Student: The target is an acyl carrier protein from Paenibacillus. What is its binding site like?

Tutor: It is a mostly helical surface, with exposed hydrophobic side chains bordered by polar and charged ones. Every structure and binding effect we discuss is computed, not measured.

Student: The target sequence is: MTNEIEKQFIDMLHKELPGIEIEISMETNLIQAGVNSISFIKLVILIENEFNISFDEERLDISYFPTIKDIVGYIESELNKNNSLEKKNG

The starting minibinder is: SPAERAKRDPPLAVEAGKIKDKYNAGNDGERARLVAQFTEEQLHELISVIDRKLVKAGDDSDALTELRAIKKVLFRMLRALERKLKAEAAQ

Predicted starting complex, target first:
């Protein structure tokens, strides 16, 4: 469920970035919130560690993730991909 | 400033293209050495130059393809540099 991944993502943001705005939502626009190339890559690394995933090299561009919903959707897609690999191997 | 960017952007865009070619041609060790030559701020500046050129490229598909390839490499380098800096800070 995206709600569980969304909650985990928001909790990670509060843990790693304690001064952030109270009203972070799925509709939050990353570029308008001031995320640039450096801060986006730092965010990617936080996500990779938190969710134990690896971003595809083709997806290391903030233009693919205009909102937090887009990031959360990508995380879910990668987690489902890993689960499919485990079933196949298992 | 716009006028200053108009003077600075063309040589930086050429440099970014050369960086992309060198990165793609290298092995893992050569890529790591190349990444180590830059700060995050320098890579961010090169990415910004490429983004401005992408806006100006319009419908030129050859230019778009090349600029996207350059941007992809610069992002890979920024990710590698950030990982290195994080690992060093943990020591």
């Amino acid at each position: 469920m995206t709600n569980e991944i969304e909650k985990q993502f928001i909790d990670m943001l509060h843990k790693e970035l304690p001064g952030i705005e109270i009203e972070i939502s799925m509709e939050t626009n990353l570029i308008q919130a001031g995320v640039n190339s450096i801060s986006f890559i730092k965010l990617v690394i936080l996500i990779e560690n938190e969710f134990n995933i690896s971003f595809d090299e083709e997806r290391l561009d903030i233009s693919y993730f205009p909102t937090i919903k887009d990031i959360v959707g990508y995380i879910e897609s990668e987690l489902n991909k890993n689960n499919s690999l485990e079933k196949k191997n298992g | 400033s716009p006028a200053e960017r108009a003077k600075r952007d063309p040589p930086l865009a050429v440099e970014a293209g050369k960086i992309k070619d060198k990165y793609n041609a290298g092995n893992d060790g050569e890529r790591a050495r190349l990444v180590a030559q830059f700060t995050e701020e320098q890579l961010h500046e090169l990415i910004s130059v490429i983004d401005r050129k992408l806006v100006k490229a319009g419908d030129d598909s050859d230019a778009l393809t090349e600029l996207r390839a350059i941007k992809k490499v610069l992002f890979r380098m920024l990710r590698a540099l950030e990982r290195k800096l994080k690992a060093e800070a943990a020591q």

What happens with the binder mutations Glu40→Gly and Phe75→Glu?

Tutor: Glu40, on binder helix 3, touches target Ile38 and forms a salt bridge with Lys42. Phe75, on helix 4, lies against target Ser37, Ile41, Leu60 and Asp61. The pair is predicted to weaken binding. No reliable pose emerges, but lost packing and an added acid near Asp61 are plausible causes.

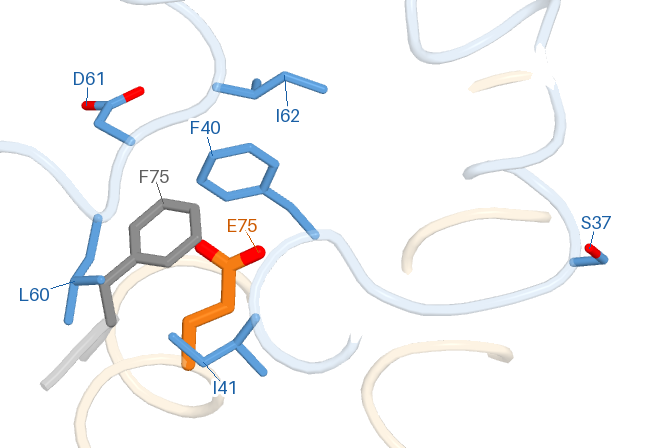
Phe75→Glu is shown with the old side chain gray, the new one orange, and target residues including Ile41, Leu60 and Asp61 blue. These views use one predicted model apiece and draw its polar contacts as dashes; only those that persist from model to model count as bonds in the text.

Student: What about Lys72→Arg with Arg79→Leu?

Tutor: Lys72 pairs with target Glu58. Arg79 touches target Ile41 and Leu60, pairs with Glu48, and hydrogen-bonds to Ser54 and the Phe55 backbone. The calculation disfavors this design. Its placement is uncertain, though leucine cannot replace arginine's polar bonds, which may matter.

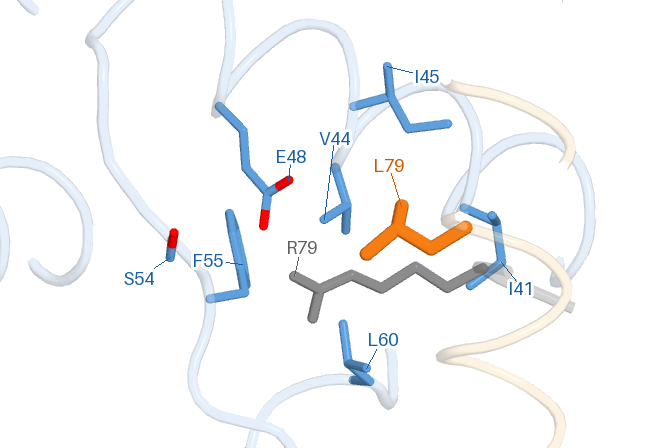
Arg79→Leu appears with target Ile41, Glu48, Ser54 and Leu60.

Student: And Glu40→Tyr with Arg79→Thr?

Tutor: The original residues form salt bridges with target Lys42 and Glu48. This is a poorer predicted binder than the start. There is no dependable pose, so blaming the loss of those bridges is only an inference.

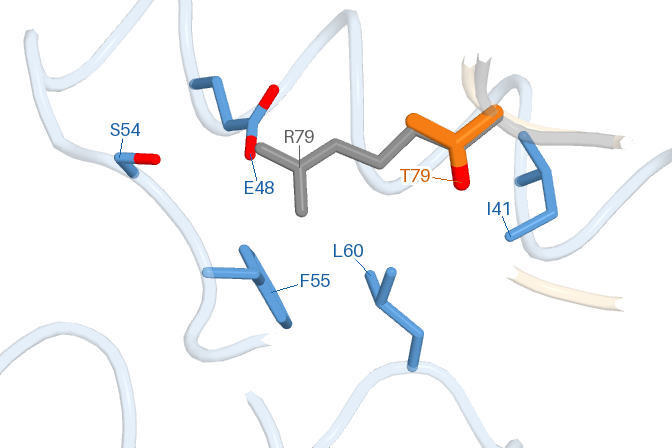
Arg79→Thr is laid onto the earlier pose beside target Ile41, Glu48 and Leu60.

Student: How do Arg79→Tyr and Lys86→Met fare?

Tutor: Arg79 spans target Ile41, Leu60 and Glu48, while Lys86 touches target Ile45. The modelled interaction gets stronger, making this the best design so far, and both mutations carry forward. Tyr79 hydrogen-bonds to target Glu48 and lies against Ile41, Val44, Ile45 and Leu60. Met86 reaches target Lys42, Ile45 and Leu46. Together they probably cover more hydrophobic surface while keeping a polar partner for Glu48.

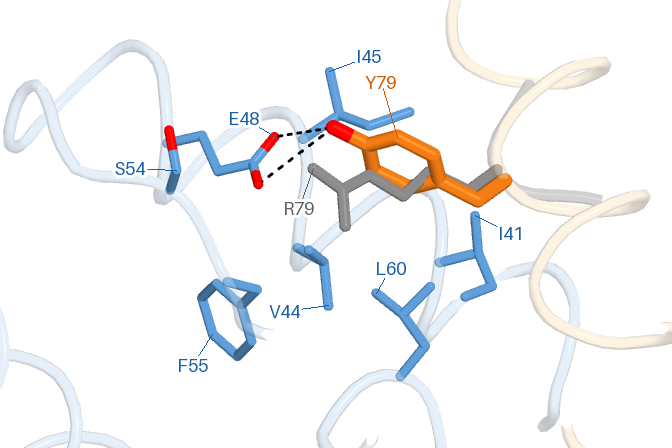
Arg79→Tyr is drawn among target Ile41, Val44, Ile45, Glu48 and Leu60.

Student: What does adding Glu40→Pro and His44→Leu do?

Tutor: Glu40 contacts target Ile38 and Lys42, and His44, a turn along helix 3, meets target Asn36 and Ile38. These mutations are predicted to boost binding, and both are kept. Binder Pro40, Leu44 and the unchanged Glu41 now surround target Ile38, with Leu44 also touching Ser37. Enclosing that isoleucine seems to outweigh the lost salt bridge.

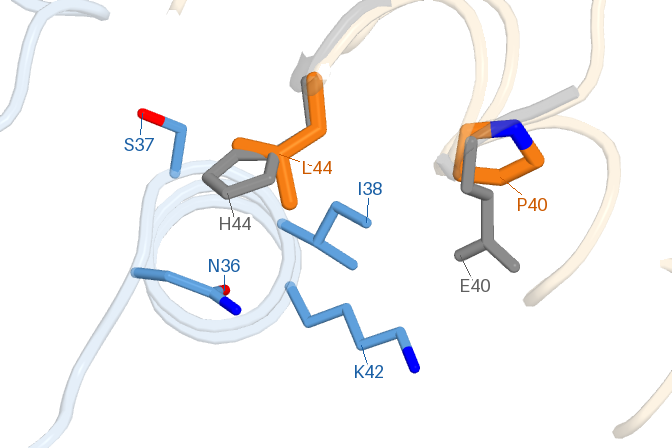
His44→Leu and Glu40→Pro are shown with target Asn36, Ser37, Ile38 and Lys42.

Student: From there, what about Pro40→Ile and Phe75→Glu?

Tutor: Pro40 rests on target Ile38, and Phe75 covers target Ser37, Ile41, Leu60 and Asp61. The modelled interaction gets much weaker. Ile40 only grazes Ile38, and Glu75 sits near Asp61, where the two acids probably repel. Binder Lys71 also loses its salt bridge to that aspartate.

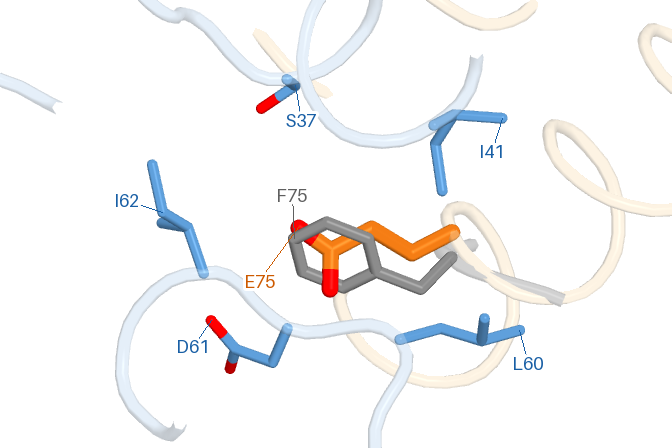
Phe75→Glu appears beside target Ser37, Ile41, Leu60 and Asp61.

Student: And Lys71→His with Met86→Gln?

Tutor: Lys71 pairs with target Asp61, while Met86 lies across target Lys42, Ile45 and Leu46. This design is strongly disfavored by the calculation. His71 hardly reaches Asp61, and Gln86 retains only Ile45. A shorter, mostly neutral histidine and a polar glutamine likely give up both charge pairing and hydrophobic cover.

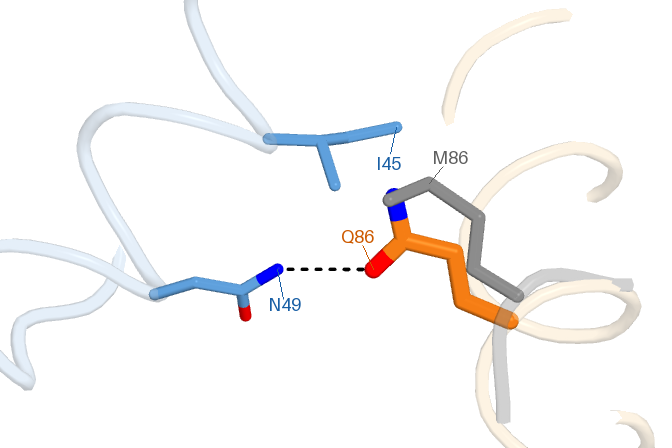
Met86→Gln is shown near target Ile45 and Asn49, with the old binder laid onto the new pose.

Student: What comes of Glu41→Trp and Met86→Trp?

Tutor: Binder Glu41 touches target Ile38, and Met86 occupies the patch around target Ile45. The result is a far poorer predicted binder. The large rings may not fit, but without a trustworthy pose that is conjecture.

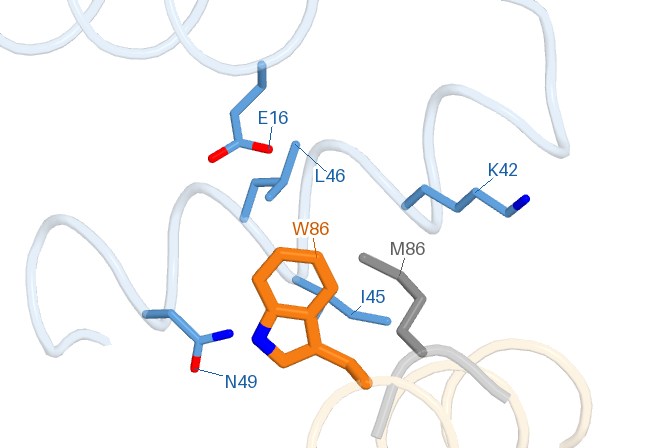
Met86→Trp is drawn with target Lys42, Ile45, Leu46 and Asn49.

Student: How about Arg76→His and Tyr79→Trp?

Tutor: Arg76 forms a salt bridge with target Glu57. Tyr79 contacts target Ile41, Ile45 and Leu60 and hydrogen-bonds to Glu48. The change is predicted to diminish binding. Trp79 keeps the same partners, whereas His76 touches Glu57 without the bridge. The lost charge could be responsible, though the larger ring may contribute.

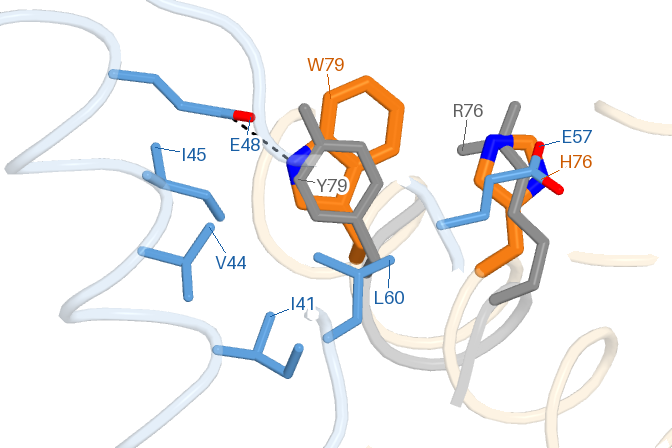
Tyr79→Trp and Arg76→His appear with target Ile41, Ile45, Glu48, Glu57 and Leu60.

Student: And Ala3→Glu with Met86→Lys?

Tutor: Ala3, on helix 1, has no consistent target contact, while Met86 meets target Lys42, Ile45 and Leu46. The modelled interaction gets weaker. Glu3 also makes no lasting contact, and Lys86 touches only Ile45, so reduced packing at position 86 is the likelier cause.

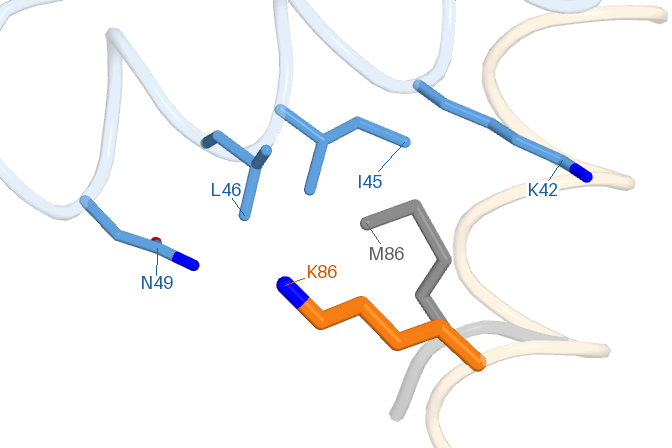
Met86→Lys is shown beside target Lys42, Ile45 and Leu46.

Student: What do Pro40→Asn and Arg83→Trp do?

Tutor: Pro40 sits against target Ile38, and Arg83 against target Ile45. The pair is predicted to weaken binding greatly. Both replacements keep those partners, although binder Glu41 loses touch with Ile38. The contacts do not explain so large an effect.

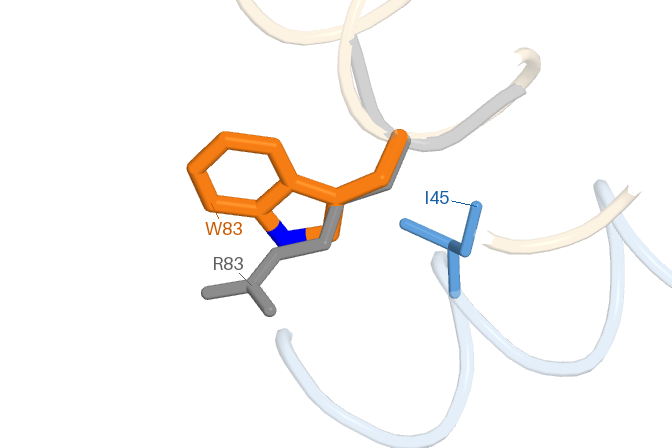
Arg83→Trp is drawn with target Ile45.

Student: What about Phe75→Leu and Glu82→Leu?

Tutor: Phe75 contacts target Ser37, Ile41, Leu60 and Asp61, and Glu82 lies against target Ile41 and Lys42. The calculation strongly favors this, and it becomes the best design so far. Leu75 keeps just Leu60 and Asp61, while Leu82 touches target Ile38, Ile41 and Lys42. Replacing an acid beside two isoleucines plausibly avoids the cost of burying a charge, though neither mutation is assessed alone.

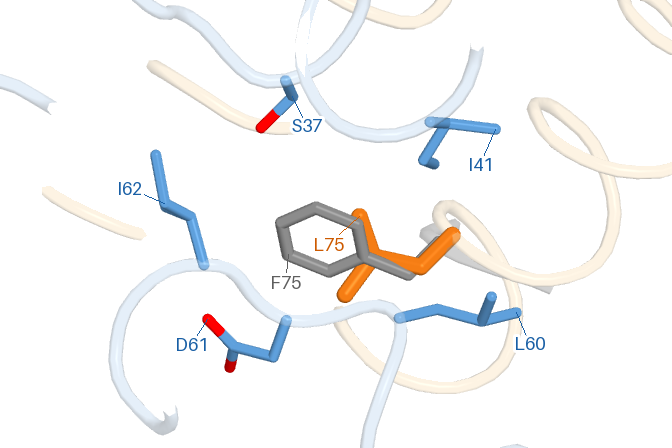
Phe75→Leu appears among target Ser37, Ile41, Leu60 and Asp61.

Student: With those leucines in place, how do Arg76→Ile and Leu82→Ala fare?

Tutor: Arg76 pairs with target Glu57, and Leu82 covers target Ile38, Ile41 and Lys42. The modelled interaction gets far weaker. Ile76 still touches Glu57 but cannot pair with its charge, and Ala82 scarcely reaches the isoleucines. Binder Pro40 and Glu41 also lose Ile38, suggesting looser packing overall.

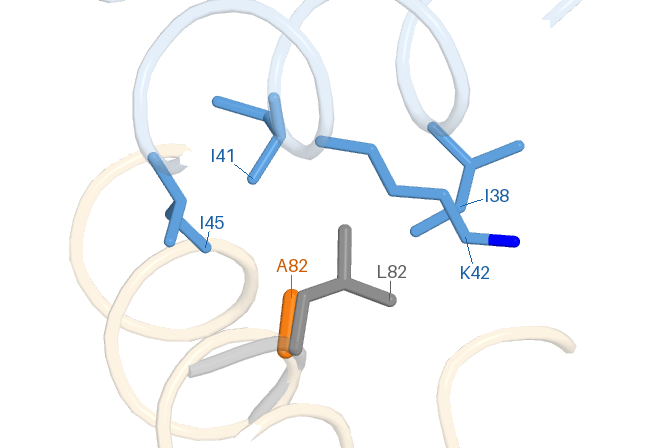
Leu82→Ala is shown with target Ile38, Ile41, Lys42 and Ile45.

Student: And Pro40→Trp with Lys71→Arg?

Tutor: Pro40 meets target Ile38, and Lys71 bridges to target Asp61. This is a much poorer predicted binder. Both interactions persist, and Arg71 adds a hydrogen bond to target Ser37. However, binder Glu41, Leu44 and Leu75 lose target Ile38, Ser37 and Leu60, respectively, so the larger side chains may displace their neighbors.

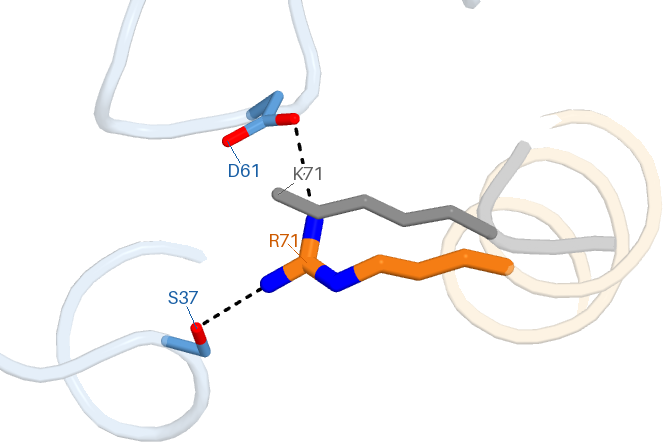
Lys71→Arg is drawn beside target Ser37 and Asp61.

Student: What happens with Leu44→Arg and Leu78→Ala?

Tutor: Both leucines touch target Ser37 and Ile38, and Leu78 also reaches Ile41. Predicted binding is about the same, so the best design so far stands. Arg44 retains Ile38, while Ala78 only brushes the isoleucines. A new contact from binder Ile47 to target Ser37 may compensate, but the tolerance is not clearly explained.

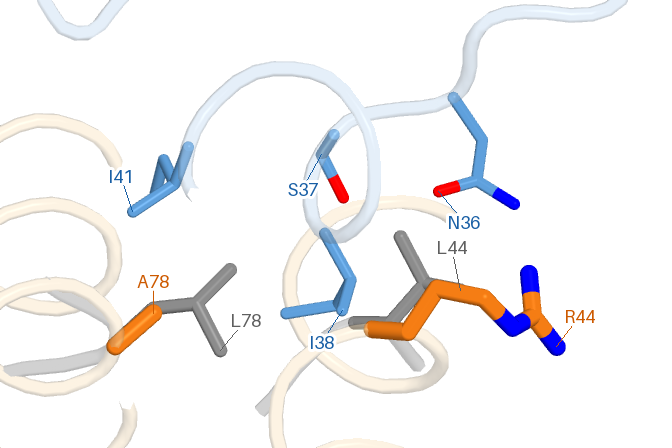
Leu44→Arg and Leu78→Ala appear with target Asn36, Ser37, Ile38 and Ile41.

Student: And Lys7→Ala with Lys72→Ala?

Tutor: Lys7, on helix 1, has no stable target partner. Lys72 touches target Glu57 and pairs with Glu58. The modelled interaction is essentially unchanged, and neither mutation is kept. Neither alanine holds a target contact, which suggests that this salt bridge adds little, perhaps because water competes for its charges.

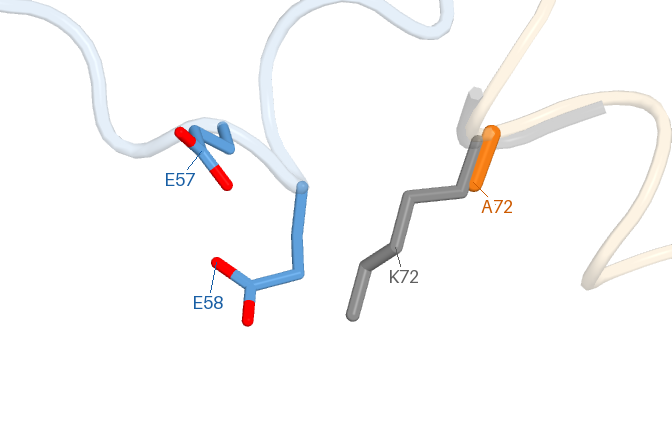
Lys72→Ala is shown near target Glu57 and Glu58.

Student: Which design is best overall?

Tutor: The one combining Glu40→Pro, His44→Leu, Phe75→Leu, Arg79→Tyr, Glu82→Leu and Lys86→Met. It is a far better predicted binder than the start, with a confidently modelled interface.

Its sequence is: SPAERAKRDPPLAVEAGKIKDKYNAGNDGERARLVAQFTPEQLLELISVIDRKLVKAGDDSDALTELRAIKKVLLRMLYALLRKLMAEAAQ

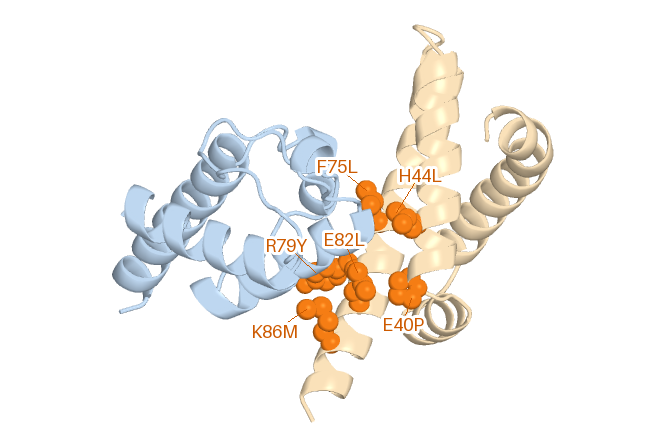
The whole complex is shown with the target pale blue, the binder pale orange, and side chains that differ from the start as orange spheres.

Student: So what does this target want from a binder?

Tutor: The predictions favor hydrophobic cover over target Ile38, Ile41, Ile45, Leu46 and Leu60. Binder helix 4 supplies leucines at 75 and 82, a flexible methionine at 86, and a tyrosine at 79 that both packs and hydrogen-bonds to target Glu48. On helix 3, Pro40, Glu41 and Leu44 gather around target Ile38. Designs retaining Lys71 and Arg76 opposite target Asp61 and Glu57 are favored, while binder positions 44, 72 and 78 appear more forgiving.

Because the mutations come in pairs, individual preferences remain inferences. Still, the calculation disfavors designs with an acid at binder position 75, alanine at 82, leucine or threonine at 79, lysine or glutamine at 86, or tryptophan at 40, 41, 79, 83 or 86.